The target is a response regulator from Arenimonas, possibly a single domain of it.

Target sequence: FAIEVPRAAPAPAAAVAAEPNPPEPPRSRVLVVDNDPAVLRGMQALLSGWQCEVLAARDADQALRLVALGAPDLMLLDYHLDGGQTGLGLRERLAAAMPPCPCVIITADHSTQVRDAVSGAGCSLLHKPLKPLALKSVMARLLAAQAR

Starting nanobody, numbered sequentially along the chain: QVQLVESGGGSVQAGGSLRLSCAASGYTFSILSMGWFRQAPGKEREGVAALNPNIGITYYADSVKGRFTVSLDNAKNTVYLQMNSLKPEDTALYYCAAAPGLWDDYTNYRGNVYWGQGTQVTVSA

Predicted complex (target, then binder):
Amino acid sequence: FAIEVPRAAPAPAAAVAAEPNPPEPPRSRVLVVDNDPAVLRGMQALLSGWQCEVLAARDADQALRLVALGAPDLMLLDYHLDGGQTGLGLRERLAAAMPPCPCVIITADHSTQVRDAVSGAGCSLLHKPLKPLALKSVMARLLAAQAR
Amino acid sequence: QVQLVESGGGSVQAGGSLRLSCAASGYTFSILSMGWFRQAPGKEREGVAALNPNIGITYYADSVKGRFTVSLDNAKNTVYLQMNSLKPEDTALYYCAAAPGLWDDYTNYRGNVYWGQGTQVTVSA
Repeated sequence: FAIEVPRAAPAPAAAVAAEPNPPEPPRSRVLVVDNDPAVLRGMQALLSGWQCEVLAARDADQALRLVALGAPDLMLLDYHLDGGQTGLGLRERLAAAMPPCPCVIITADHSTQVRDAVSGAGCSLLHKPLKPLALKSVMARLLAAQAR
Repeated sequence: QVQLVESGGGSVQAGGSLRLSCAASGYTFSILSMGWFRQAPGKEREGVAALNPNIGITYYADSVKGRFTVSLDNAKNTVYLQMNSLKPEDTALYYCAAAPGLWDDYTNYRGNVYWGQGTQVTVSA
């Protein structure tokens, strides 16, 4: 059974927020952790359009195994993971296994508790459904700060 | 470490069908993307189709859409490529490949890639 990888709907070119044309993020290796295959598929389609290599994991175990094969340049971690784990907890486990790596927490949870926890940990936060321009802007900023 | 063994190649007439298989051994493959690439004589290797265990199908080349289907049997660690409505232009050495990163359309994937030795597909007019 074959399906085409869906391309995400075009982002509004002139979203109200930031610059109308944020720079493309540098080509990078991006770890994406989310237990929803539709989210992983959408992220693959979006990130591949910016020529990024995507490491896709559905849980913490897969994320750790992928990182052991080579560290990412950026992590996009779902906040609520299976078994009561969080993306912040996973970030700490991954940090023990690799050099420092910028982290963006993504979540459908709009509670102030999650917002405060993510801010307190010094991570960027994006809400689902992800807006392509917002992700593009955050990635460009974080990867530029890592300049190699 | 990772070993990939292709089979199922051969010769067919245009309009015919073949099914390629790629059996994987070594590392557990529950986290790797797998796919098929091909190289015709005198041409650069090109991606054909790919999938990932967490996502499903991630890529088909435009030239094969609607004719080729990639699938995975996780229990056997085997990826398949069903090739229907074959054309002489499909003649090539077909390679199975595995990698940690996802395969997508014609972008430059540059991660570590494990390759099989290839299986020949020849399609006569």

All structures and outcomes here come from computational prediction, and none is measured in an assay.

The first candidate is I55N/Y109N, with the starting nanobody as the reference. Binder I55 in CDR2 rests against target L40 and R41, and its backbone hydrogen bonds to R41. Y109 in CDR3 contacts and hydrogen bonds to target E53. The pair is predicted to destabilize the complex greatly. No reliable pose emerges, so the loss of nonpolar packing is only a possible cause.

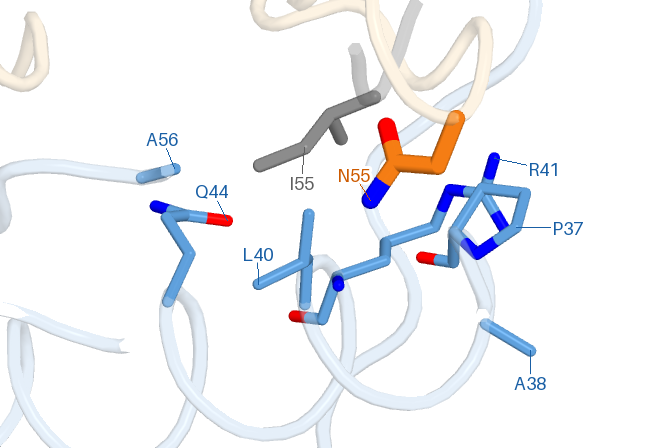
I55N overlaid on the reference pose, with the old side chain gray, the new one orange and target residues, including L40 and R41, blue. Throughout, dashed lines are the polar contacts of just the one model drawn; the text counts only contacts that most of the models share.

I55E/Y109F puts an acid in place of the isoleucine on target L40 and R41, and removes the hydroxyl from the tyrosine that bonds to target E53. It ranks far lower, again without a dependable pose. Glutamate might in principle pair with R41, but a charge may be poorly accommodated beside L40. The missing hydroxyl could also contribute.

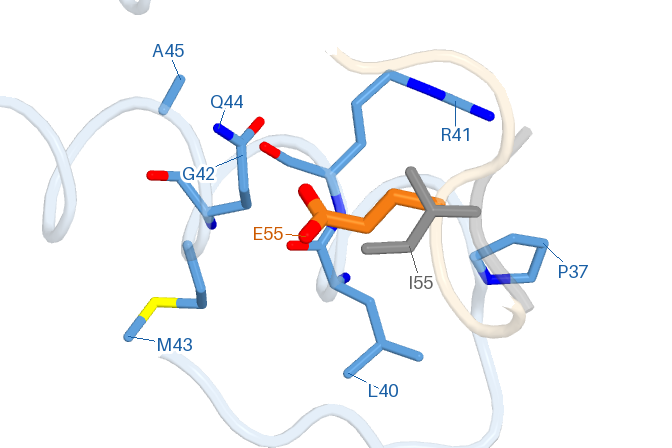
I55E overlaid on the reference pose, near target L40, R41 and Q44.

D104L/R110M removes two CDR3 charges. Binder D104 only grazes target Q44 and S48, while R110 lies near the similarly charged target R27. This candidate underperforms by a wide margin in silico. L104 finds no lasting contact, and M110 lies against target R27 and S28 with a backbone hydrogen bond to E53. The binder shifts, gaining contacts with target R27 and R41 but losing those of I31 with target Q62 and L102 with target Q44, along with the Y109 hydrogen bond. These losses may outweigh any relief of repulsion.

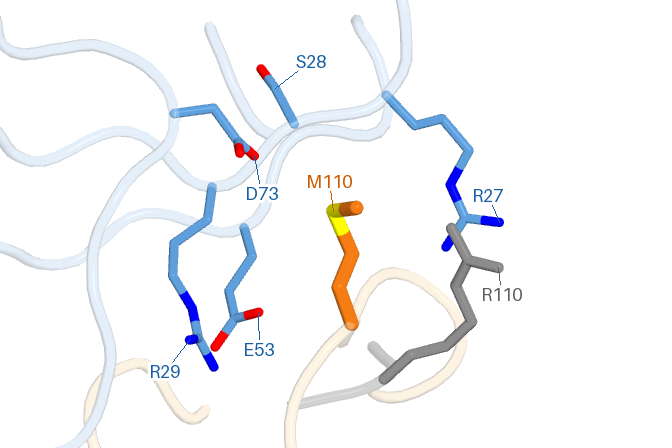
R110M beside target R27, S28 and E53.

Y106F/G111K also alters CDR3, where Y106 has no persistent target contact and G111 brushes target E53. The candidate ranks higher and becomes the reference. F106 stays out of steady contact, and K111 only skims target R29 and E53, but the pose moves. Binder Y27 now hydrogen bonds to the backbone of target R65, I57 meets target R41, and P100 meets target L55. Y109 leaves target E53, and N54 loses its bond to target A56. The gain may come from this repositioning, though the contacts do not show which substitution drives it.

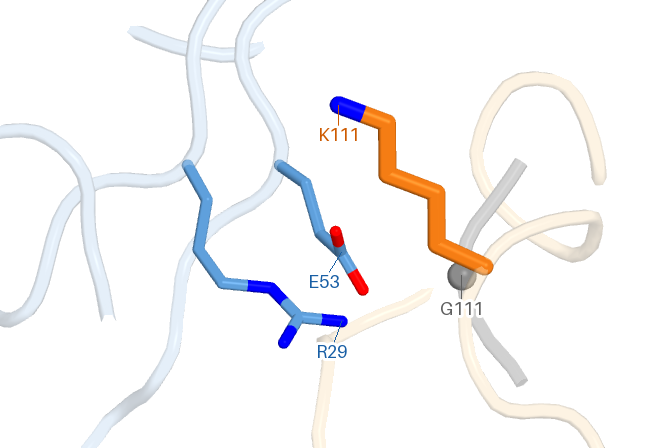
G111K with target R29 and E53.

I31L/N54D changes two closely engaged binder residues. I31 in CDR1 sits against target Q62, R65 and L66, and N54 in CDR2 contacts target R58 and hydrogen bonds to both R58 and Q62. A large destabilization is predicted, and the pose is too uncertain to interpret. Aspartate lacks the side-chain hydrogen bond donor of asparagine, and leucine branches differently from isoleucine, so either could disturb the fit.

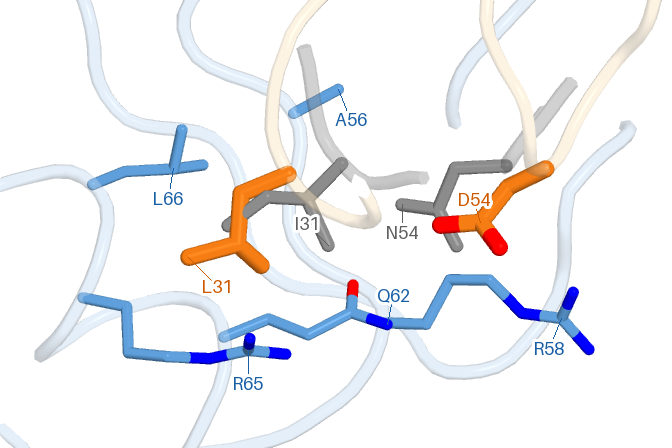
I31L/N54D overlaid on the reference pose, with target R58, Q62, R65 and L66.

In N108G/K111D, both outgoing CDR3 residues are peripheral: N108 lightly touches target Q51, and K111 target R29 and E53. The result ranks far below the reference. D111 forms a salt bridge with target R29, but binder N112 loses its hydrogen bond to that arginine. The Y27 bond to target R65 and the P100 contact with target L55 also disappear, suggesting that the new ion pair comes at the expense of the wider fit.

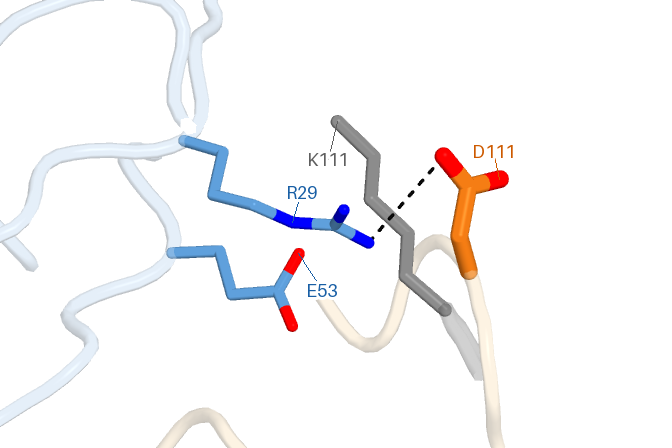
K111D with target R29 and E53.

F29L/I31D lies in CDR1. F29 makes no sustained target contact, whereas I31 leans on target Q62, R65 and L66. The pair is predicted to stabilize the complex and is carried forward as the reference. D31 keeps contact with Q62, adds a hydrogen bond to it and forms a salt bridge with R65. Binder N54 regains its bond to the backbone of target A56 and loses its backbone bond to target R58, while N112 releases target R29. An acid that complements this polar, basic face of the helix is the likely explanation, although L29, still without steady contact, could affect loop shape.

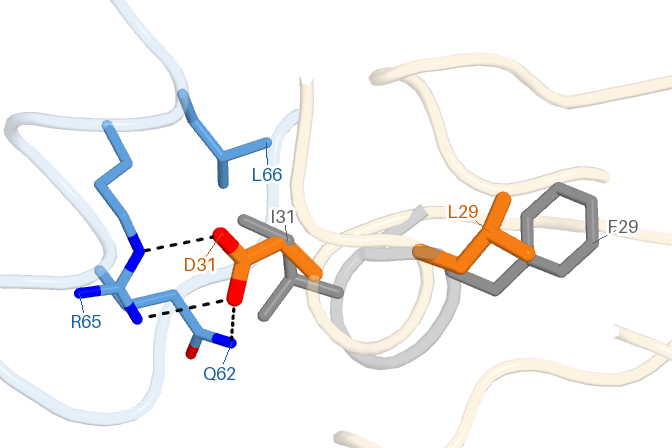
F29L/I31D with target Q62, R65 and L66.

I55V/L102P shortens the binder residue on target L40 and R41 and replaces a CDR3 leucine. That leucine nestles among target Q44, V54 and A56 and shares a main-chain hydrogen bond with V54. In silico, the candidate underperforms badly. V55 keeps the isoleucine's contacts, but P102 loses A56 and the bond to V54, and binder N54 comes off target R58. Proline has no backbone NH and pairs poorly with a strand, making it the likelier cause.

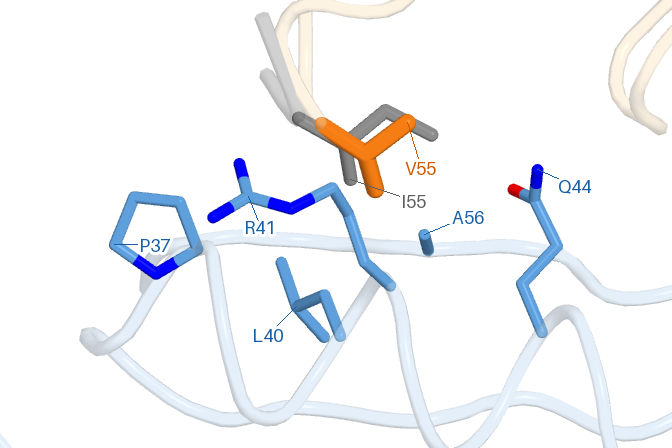
I55V among target P37, L40, R41 and Q44.

Y27V/P100K replaces two binder residues that touch target L69. Y27 in CDR1 also lies along target R65 and hydrogen bonds to the backbone of R65 and L66. The candidate ranks much lower. V27 scarcely reaches L69. K100 in CDR3 retains L69 and bonds to its backbone, but brings a positive charge near target R29. Both the lost tyrosine contacts and the repulsion plausibly count against it.

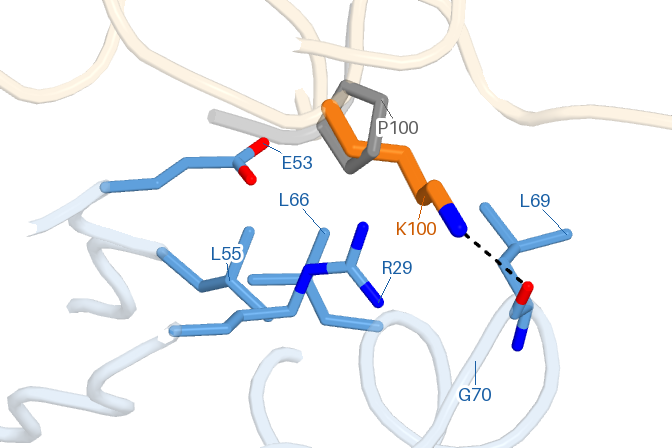
P100K near target R29, L55 and L69.

Y27I/I55Y swaps residue types between two binder sites, the tyrosine at target R65, L66 and L69 and the isoleucine at target L40 and R41. The swap is predicted to destabilize the complex severely. I27 holds no steady contact. Y55 extends onto target Q44 and A56 without the backbone bond to R41, while binder L102 loses its packing against target V54 and A56. The ring may crowd that leucine, compounding the loss in CDR1.

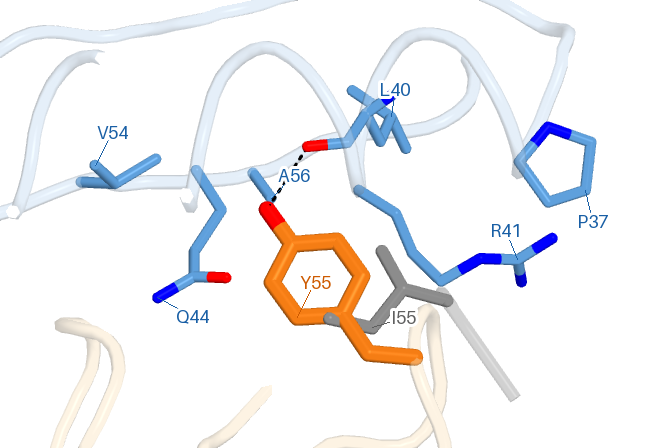
I55Y with target L40, R41, Q44 and A56.

I55M/D104Q changes the same isoleucine along with binder D104, which rests on target S48 in the current reference. This candidate ranks lower. M55 preserves the contacts with target L40 and R41, including the backbone bond, while Q104 only grazes target Q44 and S48. The weaker S48 contact or the greater flexibility of methionine could account for the decline.

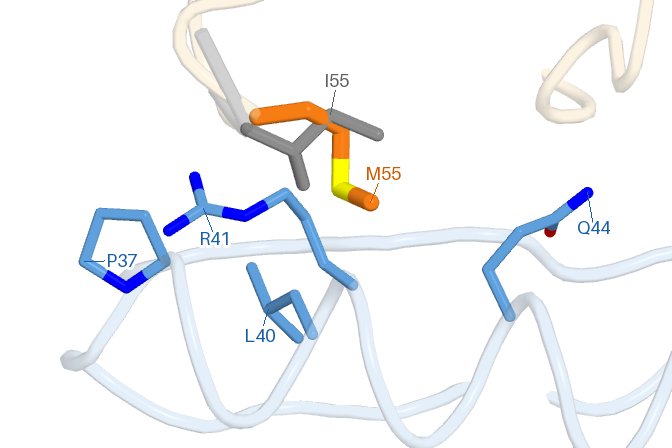
I55M beside target P37, L40, R41 and Q44.

P100F/D104T replaces the CDR3 residues lying against target L69 and S48, respectively. It underperforms heavily in silico. F100 covers target L55 as well as L69, and T104 touches target Q44 instead of S48. However, binder L102 no longer packs against target V54, nor N54 against target R58. Proline may help hold the loop in a shape that seats L102, though its effect is not separated from that of D104T.

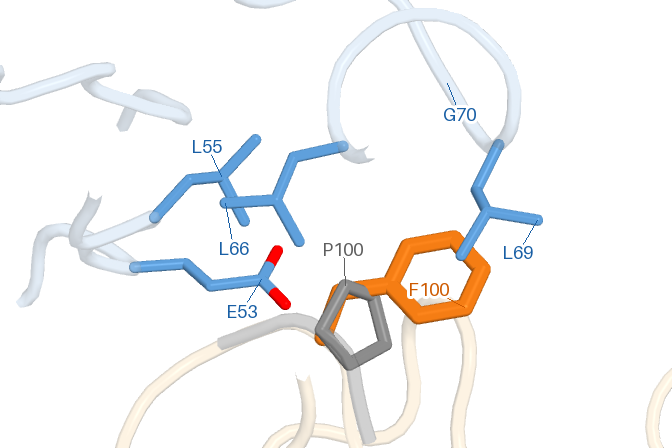
P100F near target L55, L66 and L69.

I55V/I57L makes two conservative CDR2 substitutions where both isoleucines contact target R41 and I55 also contacts target L40. The ranking is essentially unchanged, and the reference stays. V55 and L57 reproduce the earlier contacts, so this patch seems to accept modest aliphatic variation. That also points toward L102P as the main liability in I55V/L102P.

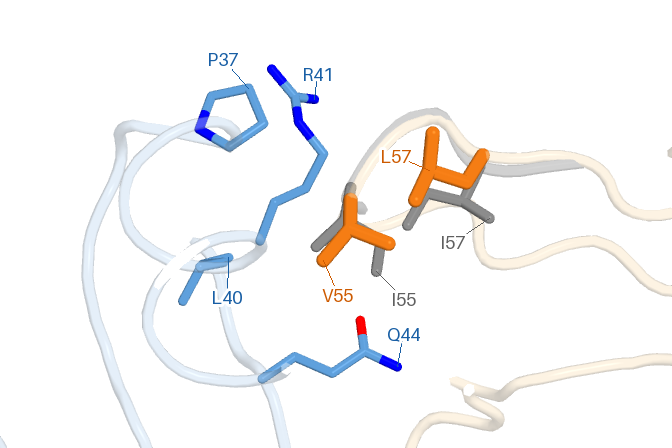
I55V/I57L with target P37, L40, R41 and Q44.

I55Q/P100D introduces polar side chains where binder I55 meets target L40 and R41 and P100 meets target L69. The complex is predicted to be strongly destabilized, and no trustworthy pose is available. Both sites face target leucines, which would offer little compensation for stripping water from an amide or a carboxylate.

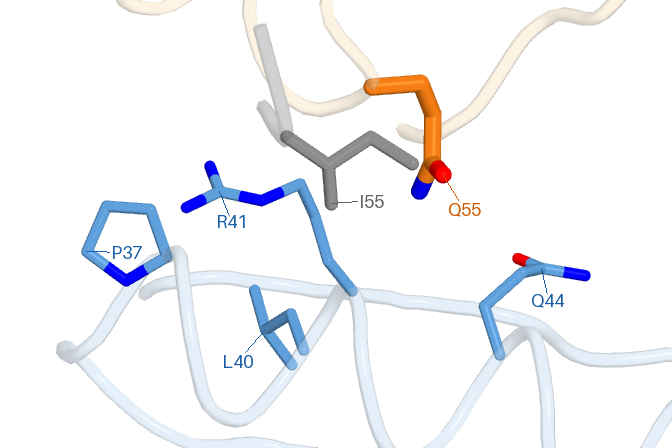
I55Q with target P37, L40, R41 and Q44.

G101L/L102F enlarges adjacent CDR3 residues. G101 skims the target strand from E53 to L55, and L102 fits against target Q44, V54 and A56. The candidate ranks far lower. L101 gains packing against target R29, E53 and L55, and binder K111 forms a salt bridge with E53. F102 keeps the main-chain bond to V54 but loses A56, and binder I55 loses its bond to target R41. The extra bulk probably disturbs the seating of both loops despite the added contacts.

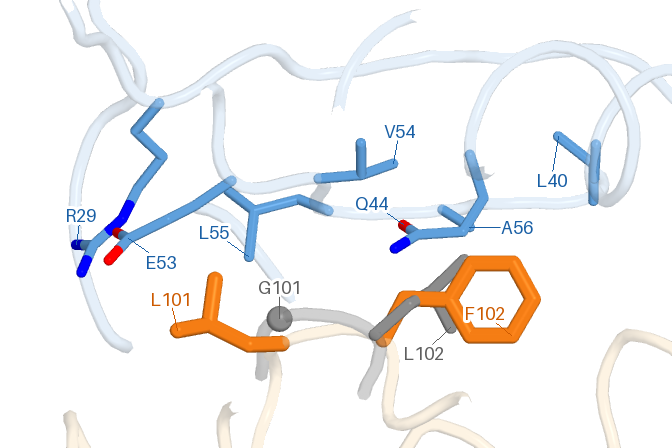
G101L/L102F along target Q44, E53, V54, L55 and A56.

Y27R/G101S replaces the binder tyrosine bonded to the backbone of target R65 and L66, and the glycine beside the target strand. A large predicted destabilization follows. S101 touches the strand as lightly as glycine does. Binder R27 keeps target L69 and the bond to R65, but loses the bond to L66 and sits near the positive charge of R65. Repulsion and poorer hydrogen bonding are plausible causes, as is the loss of glycine's backbone freedom.

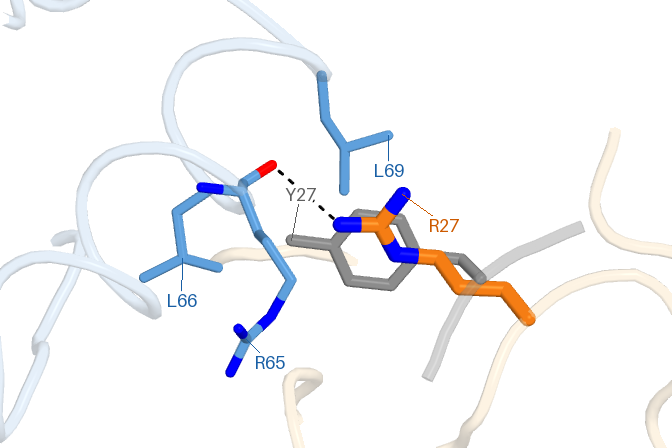
Y27R beside target R65, L66 and L69.

Y27F/G101F places phenylalanine at the same two binder positions, facing target R65, L66 and L69 and the E53 to L55 strand. It underperforms the reference in silico. F27 retains only L69, and F101 lies against E53. New interactions appear elsewhere, including a salt bridge from binder R110 to target E53, without making up the difference. The lost backbone bonds suggest that the tyrosine hydroxyl matters, though bulk at 101 may also carry a cost.

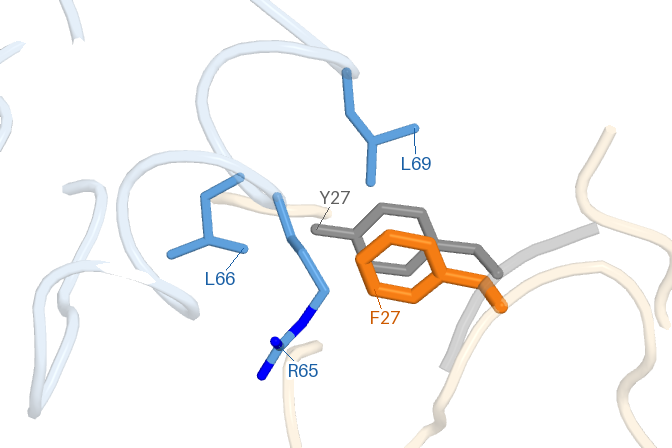
Y27F beside target R65, L66 and L69.

D104F/F106Y replaces the binder aspartate on target S48 and restores tyrosine at 106, where phenylalanine has no steady contact. It ranks much lower. Neither new ring engages the target consistently. Losing S48 may contribute, but the contacts do not explain so large a drop.

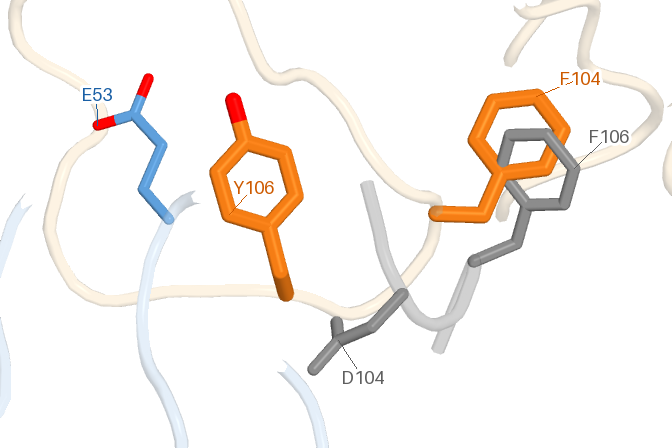
D104F/F106Y with target E53, the reference binder overlaid on the candidate's pose.

The best design overall carries F29L/I31D/Y106F/G111K. It ranks higher than the starting nanobody, and its interface is predicted with confidence.

Final sequence: QVQLVESGGGSVQAGGSLRLSCAASGYTLSDLSMGWFRQAPGKEREGVAALNPNIGITYYADSVKGRFTVSLDNAKNTVYLQMNSLKPEDTALYYCAAAPGLWDDFTNYRKNVYWGQGTQVTVSA

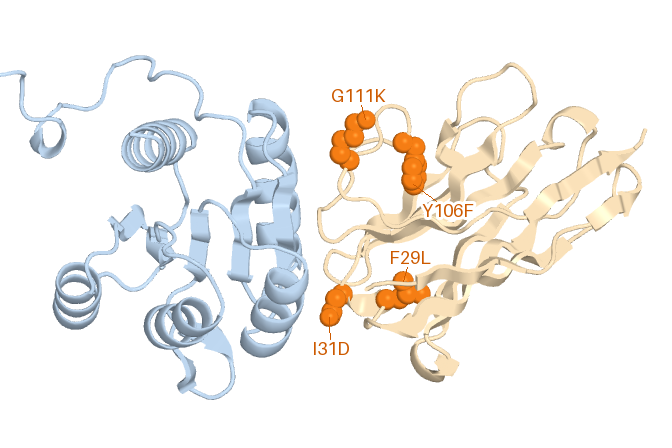
The whole final complex, with the target pale blue, the binder pale orange and side chains that differ from the start as orange spheres.

Against this target, the predictions favor polar complementarity in CDR1 and compact nonpolar packing in CDR2 and CDR3. Every candidate carries two substitutions, so the preferences of single positions remain inferences. Along the target helix from Q62 to L69, the favored binder has a tyrosine at 27 to hydrogen bond to the backbone, an aspartate at 31 to engage Q62 and R65, and a proline at 100 against L69. Binder N54 supplies a neutral amide between target A56, R58 and Q62.

At target L40 and R41, the predictions favor branched aliphatic side chains at binder 55 and 57, with the valine and leucine pair about equal to two isoleucines. In CDR3 they favor glycine at 101, a leucine at 102 whose backbone can pair with target V54, and aspartate at 104 against target S48. F106 and K111 are favored together despite little direct contact.

The changes to avoid, as computed, are polar or bulky residues at binder 55, proline at 102, added bulk at 101 and 102, replacement of Y27 or D104, and positive charge at 27 or 100 beside target arginines. A new salt bridge or nonpolar contact does not by itself raise the ranking, and has to be weighed against what the rest of the interface gives up.